The target is a Roadblock/LC7 family protein from Pyrobaculum.

Target sequence: MESKYREELSLFLSRTGGDVLGAVMARRDGLPVASAAPGMDPKAISALAALALGTLRKVGDELKIGGVRQVVAYYDSRVIVMWPARELYIIAVANADANIGLIFLELERLAKRLAEL

Starting minibinder: DDDDDAAEVVKIFLKLAKALSRQKKATKNPGSKKLIDLAAENLKEIAEEVLRRHFGDEGKDDTVDRIIEALERILNNGDDADEAEEILEELQ

The predicted pose of the binder on its target:
Amino acid sequence: MESKYREELSLFLSRTGGDVLGAVMARRDGLPVASAAPGMDPKAISALAALALGTLRKVGDELKIGGVRQVVAYYDSRVIVMWPARELYIIAVANADANIGLIFLELERLAKRLAEL
Amino acid sequence: DDDDDAAEVVKIFLKLAKALSRQKKATKNPGSKKLIDLAAENLKEIAEEVLRRHFGDEGKDDTVDRIIEALERILNNGDDADEAEEILEELQ
């Protein structure tokens, strides 16, 4: 099962045309489940994502505006996309000039494939 | 489950707890303090989930309780993380 998740992440990387440098699947509690993220720290990415997304879930609850669909953070050299997918978070780290529309399309596709597993 | 990965994630949470405590102390804006409180609540929940899932099954719930209490003291009182980190090392 873990190797299937890694295969899906690798496919996601290849389908986004090289713009995504790495991706991680994490549990909501911050433990990494799978990664395709050479040169990165999946444990740190997963822990930070769990803090960020879990907090935004609480903000949504506080404001009564529903759940989090996705989060996009633009940094000087990178863009990070965080995508809740049922019990998991998918985190993609991409070049700042990445094709964000393609990344969104492929993340939506990946989330649907995970639901079929 | 990988207990070493779980312990490493909790160490990251302890560092983040200290950072949240410092930021709350430095922040005067009530809205920003509320956001920090929500983050602290979340951090406690995810830290407890990791700890209980990976160490609770090993009969170490009392030690997990001690870590959670230390984490709460970091978040609420600004205590340093050394005590919590030492207790976490006992789990390994």

Every structure and every effect on binding below is computed rather than measured, and reflects how a structure prediction model judges the interface.

The first round makes two substitutions in the binder's second helix, N42T and I46Q, and the pair is predicted to be advantageous. N42 hydrogen bonds to the target's T55 and to the backbone of A50 and L51. Threonine gives up those bonds and rests against L51 and G54, while the binder's E41 loses its salt bridge to target K58. At position 46, glutamine keeps isoleucine's contacts with the target's D29 and A50 and adds hydrogen bonds to the backbone of R28 and A50. Its amide may suit these backbone groups better than a hydrocarbon does, but neither substitution is tested alone. Both are carried forward.

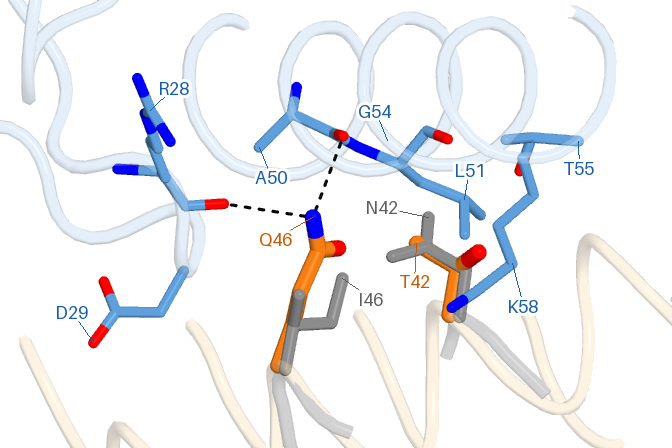
N42T and I46Q, with old side chains in gray, new ones in orange, and target residues including R28, A50, L51 and T55 in blue. Here and below, any dashes link polar atoms that lie close in one sampled model; a bond that most other predictions lack is treated as absent in the text.

Next come L16W in the first helix and E45Y in the second, a combination predicted to be severely damaging relative to the best design so far. Tryptophan touches the target's L48, as leucine does, and finds no new partner for its bulk. Tyrosine gives up the salt bridge between E45 and target K58 and makes no lasting contact of its own. Either crowding or the lost charge pair could be responsible, and both substitutions are dropped.

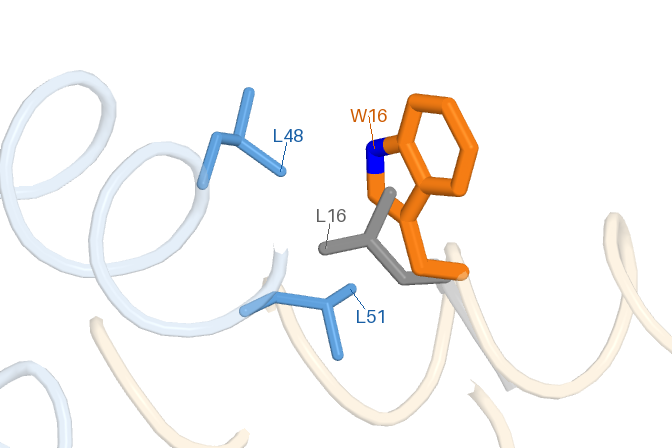
L16W beside the target's L48 and L51.

Round three pairs D5E, early in the first helix, with T42F, and the prediction is that they are highly damaging. Beforehand, D5 forms a salt bridge with the target's K43, and T42 lies against L51 and G54. Afterward, the binder cannot be placed reliably, so there are no new contacts to read. A phenyl ring may be too large for a spot so close to the target's helix, though D5E cannot be cleared of blame.

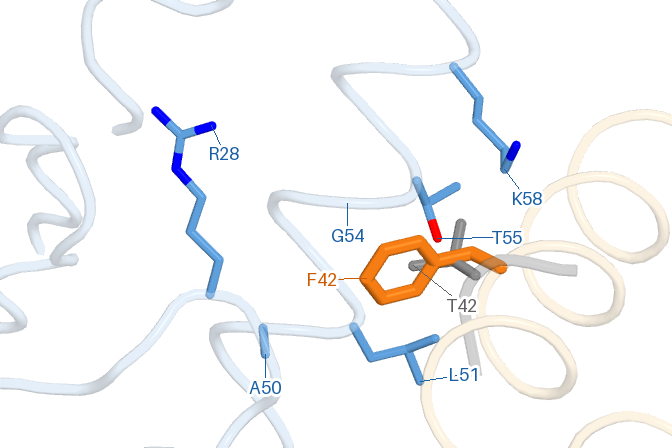
T42F with nearby target residues, including L51, G54, T55 and K58.

A39M and E45F, both in the second helix, are together predicted to be very damaging. A39 only grazes the target's L51 and T55, and methionine makes fuller contact with T55. Phenylalanine, however, cannot replace the salt bridge to target K58 and finds no steady partner. As in round two, the binder's I12 also slips off target K43. The parallel suggests that the charge on E45 matters, although neither round isolates it.

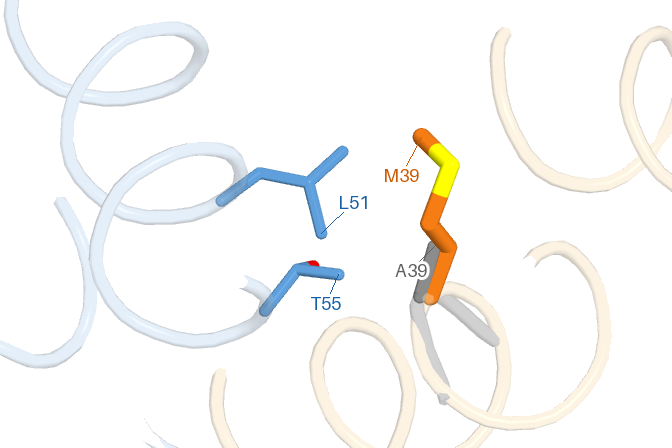
A39M next to the target's L51 and T55.

Round five tries E49H, farther along the second helix, and it is predicted to be tolerated, with little change either way. E49 sits against the target's D29, putting like charges close together. Histidine keeps the contact and turns it into a hydrogen bond, but the binder's H54 loses touch with target L31. The tidier chemistry brings no clear net benefit, so E49 stays.

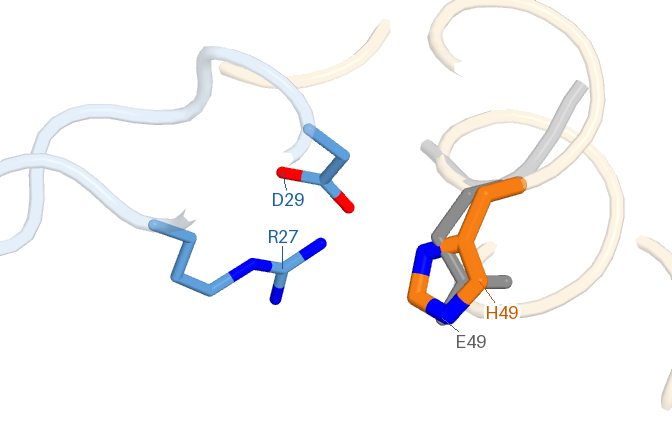
E49H with R27 and D29 of the target.

In the first helix, F13V is predicted to be strongly damaging. F13 leans on the target's A47, whereas the shorter valine has no steady contact. The effects spread through the binder: Q46 shifts its backbone hydrogen bonds from target R28 and A50 to D29 and A47, and H54 loses its hydrogen bond to target R27. Without a side chain that reaches the target from position 13, the interface may settle into a poorer arrangement.

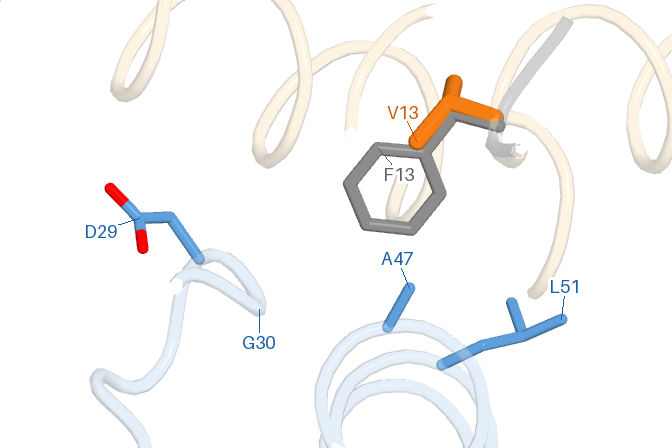
F13V near the target's D29, G30, A47 and L51.

Round seven introduces L38M in the second helix, which the model treats as tolerated. Leucine nestles against the target's K58 and V59, and methionine keeps both contacts while extending to E62. Either hydrophobic side chain seems able to cover this patch. The extra reach makes no clear difference, and L38 is retained.

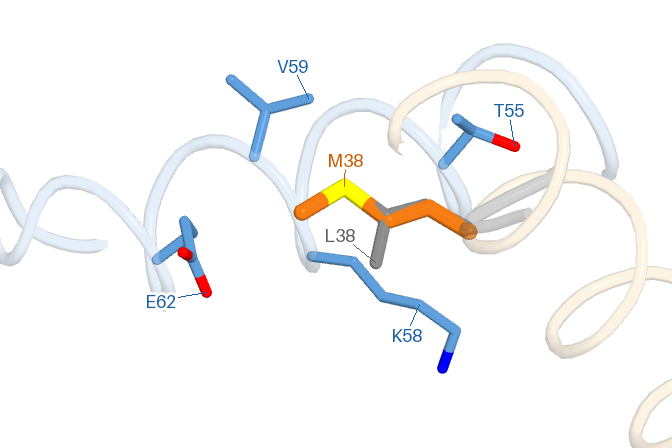
L38M alongside the target's T55, K58, V59 and E62.

Position 49 comes up again with E49Y, predicted to be heavily damaging. Tyrosine stays against the target's D29 and removes the like-charge pairing, but it lacks the hydrogen bond that histidine makes. The binder's V9 gains a contact with target G30, and its H54 loses target L31. That loss also occurs with the tolerated histidine, so it cannot explain the difference. A larger ring with no hydrogen bond may be a poor neighbor for aspartate, but the contacts do not account for so large a penalty.

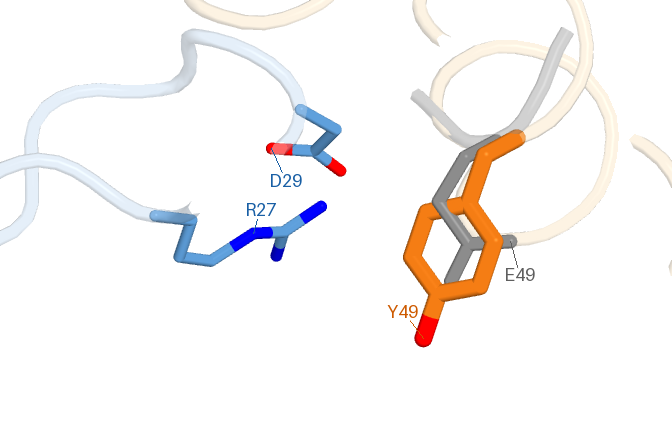
E49Y with R27 and D29 of the target.

Round nine makes H54W, toward the end of the second helix, and the substitution is predicted to be damaging. Histidine hydrogen bonds to the target's R27 and touches L31, while tryptophan holds on to neither. A new salt bridge between the binder's E49 and target R27 apparently fails to compensate. The compact polar ring seems the better fit, and H54 remains.

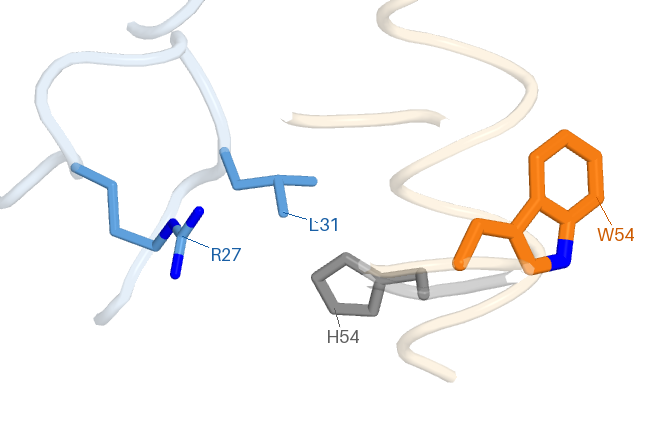
H54W beside the target's R27 and L31.

With F13Q, round ten returns to the first helix, and the predicted effect is advantageous. Glutamine trades phenylalanine's contact with target A47 for a hydrogen bond to the backbone of D29, and the binder's V9 regains a contact with target K43. Valine also loses A47 and fares badly, so that loss alone does not decide the outcome. The likely difference is that glutamine has the length and the polar tip to engage the target's loop. F13Q joins N42T and I46Q in the best design so far.

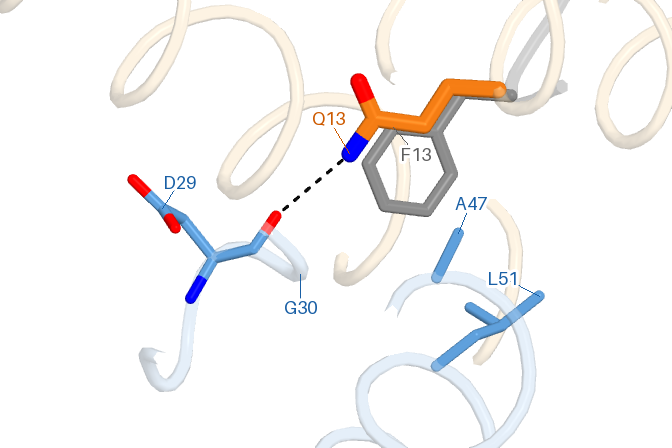
F13Q near the target's D29, G30, A47 and L51.

On this new background, V50Y in the second helix is predicted to be sharply damaging. Valine touches the target's D29, and tyrosine spreads onto L31 as well. Meanwhile the binder's V9 loses its own contact with L31, and H54 loses its hydrogen bond to target R27. New salt bridges, from binder E8 to target K43 and from binder R53 to target D29, do not rescue the design. The ring probably wins its space by displacing useful neighbors.

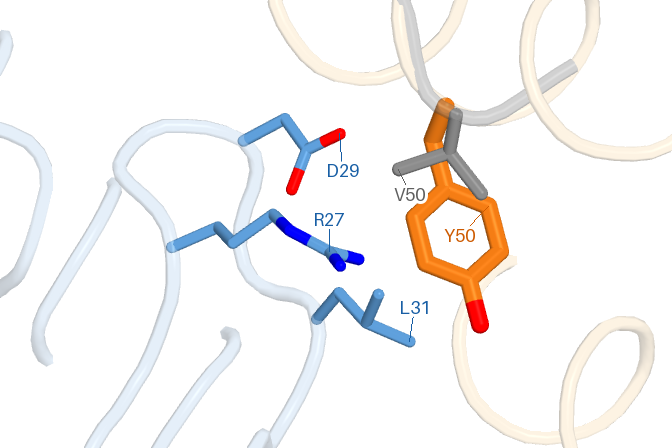
V50Y with the target's R27, D29 and L31.

Round twelve combines D2S and A7K near the start of the first helix, and they are predicted to be tolerated. Neither position has a lasting contact with the target before or after. Removing an acid and adding a base here seems to matter little to the interface, and the pair is not kept.

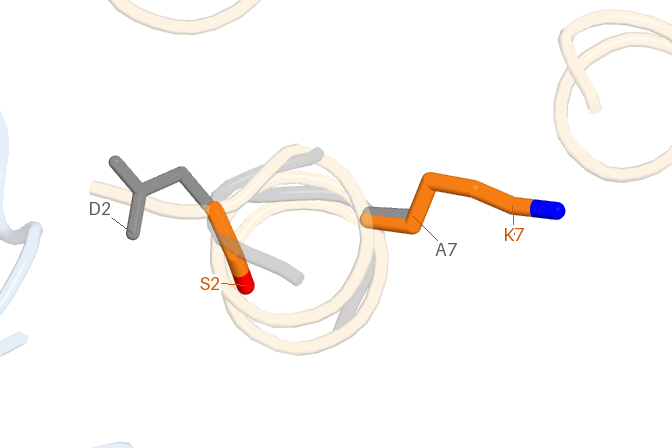
D2S and A7K, with no target residue close enough to draw.

D61E, in the third helix, is expected to be neutral for binding. The side chain grows slightly and keeps its charge, and neither version engages the target. The best design so far is unchanged.

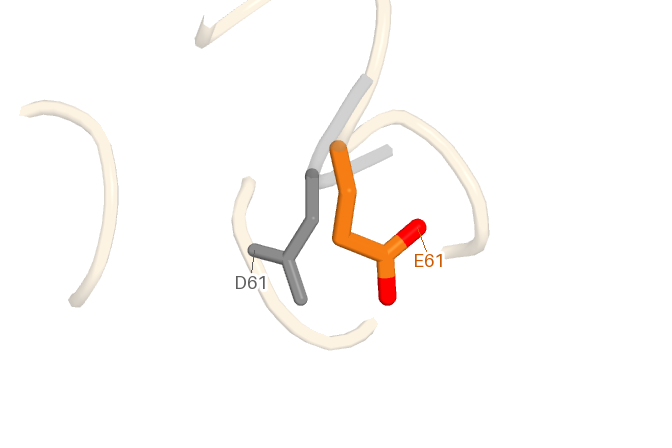
D61E, with no target residue within drawing range.

Round fourteen places K34F in the second helix, where it is predicted to be tolerated. Lysine forms a salt bridge with the target's E62, and phenylalanine simply lies against the same residue. That charge pair may contribute little, as is common for salt bridges exposed to water, or the ring's contact may make up for it. K34 stays.

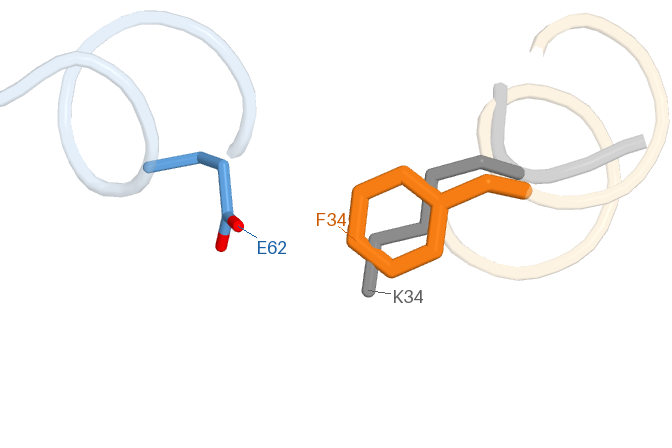
K34F next to the target's E62.

D1M at the binder's amino terminus and L16I in the first helix come next, and the prediction is essentially no change. D1 has no steady partner, and methionine only brushes the target's L31, P32 and V33. Isoleucine preserves leucine's contact with target L48. Elsewhere, binder E8 gains a salt bridge to target K43, while binder A39 loses target T55. Neither substitution is adopted.

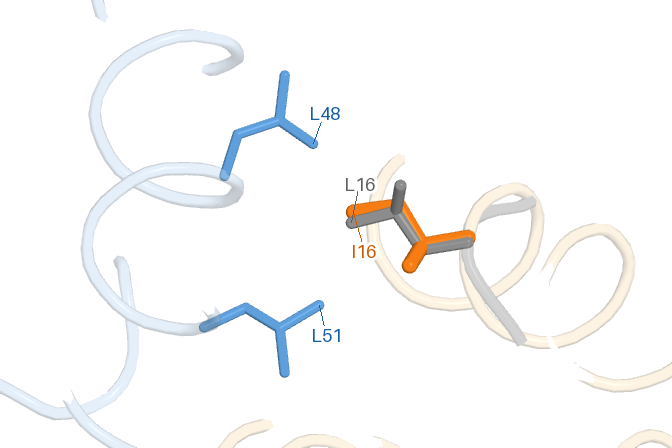
L16I beside the target's L48 and L51.

Round sixteen couples L16I with another first-helix substitution, E8D, and this pair is predicted to be tolerated. Aspartate keeps glutamate's contact with the target's K43 and adds a salt bridge to it. Isoleucine again meets target L48, while the binder's I12 loses target A47. The pair is set aside, though the two L16I rounds suggest that position 16 accepts another aliphatic side chain of the same size.

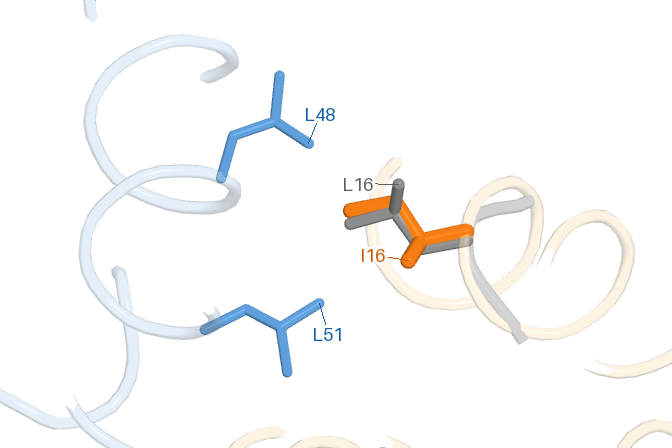
L16I, shown with L48 and L51 of the target.

L43I and Q46W, in the middle of the second helix, are predicted to be severely damaging. Isoleucine keeps leucine's contact with the target's L51. Tryptophan, like glutamine, hydrogen bonds to the backbone of target R28 and A50 and touches D29 and A50, and it also presses against R28. The binder's A39 loses target T55, but that happens in a tolerated round too. The contacts do not explain this result, though strain from the large ring or from isoleucine's branching near the backbone is possible.

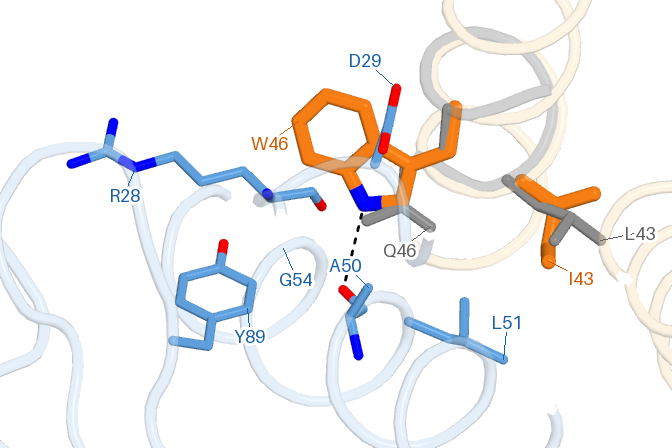
L43I and Q46W among target residues including R28, D29, A50 and L51.

Round eighteen makes E86A in the fourth helix, a substitution predicted to be tolerated. Neither glutamate nor alanine makes steady contact with the target, which probably explains why removing the charge has so little effect. E86 is retained.

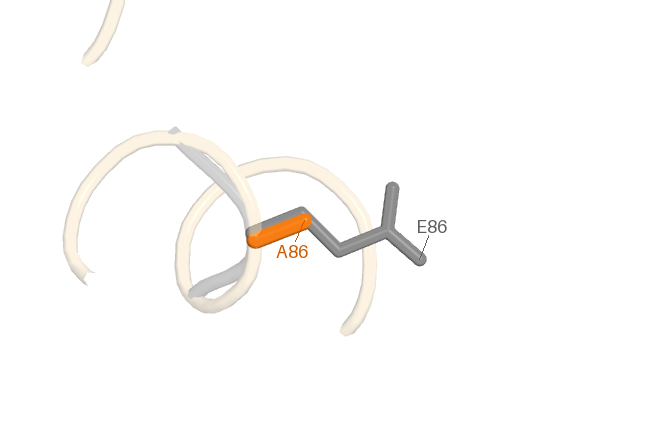
E86A, with no target residue near enough to show.

The best design overall is the one from round ten, carrying F13Q, N42T and I46Q. It is predicted to bind better than the starting design, and its interface is modeled with confidence.

Final sequence: DDDDDAAEVVKIQLKLAKALSRQKKATKNPGSKKLIDLAAETLKEQAEEVLRRHFGDEGKDDTVDRIIEALERILNNGDDADEAEEILEELQ

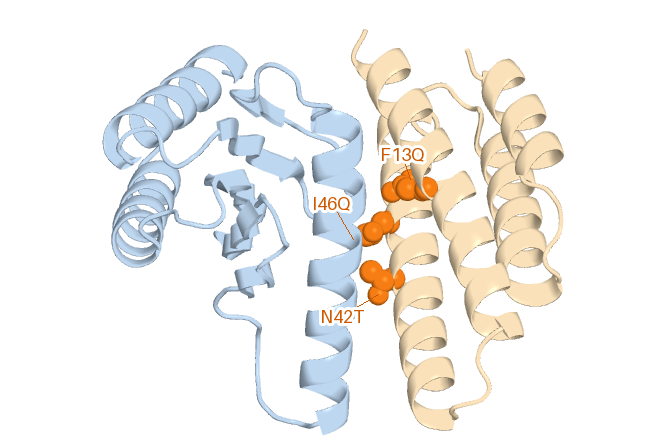
The whole final complex, with the target in pale blue, the binder in pale orange, and side chains that differ from the start as orange spheres.

Against this target, the predictions favor a binder whose first two helices combine modestly sized contact residues with polar side chains that reach the target's backbone. Glutamine at binder position 13, bonding to the backbone of target D29, has the most direct support. Glutamine at 46, bonding to the backbone of target R28 and A50, is favored together with threonine at 42. Histidine at 54 looks worth preserving, since every variant seen to lose its hydrogen bond to target R27 fares worse. So does glutamate at 45, opposite target K58, although that evidence comes only from paired substitutions.

Around these polar anchors, the modeled interface uses the binder's aliphatic V9, I12, L16, L38, L43 and V50 to cover the target's loop and helix, with acidic D5 and E8 beside target K43. Positions 16 and 38 accept similar hydrophobic residues, position 34 can do without its charge, and the substitutions away from the interface make little difference. The predictions argue against shortening position 13 until it no longer reaches the target, and above all against large aromatic rings along the second helix from 42 to 54. Such rings are predicted to be damaging on their own at 49, 50 and 54, and as part of pairs at 42, 45 and 46.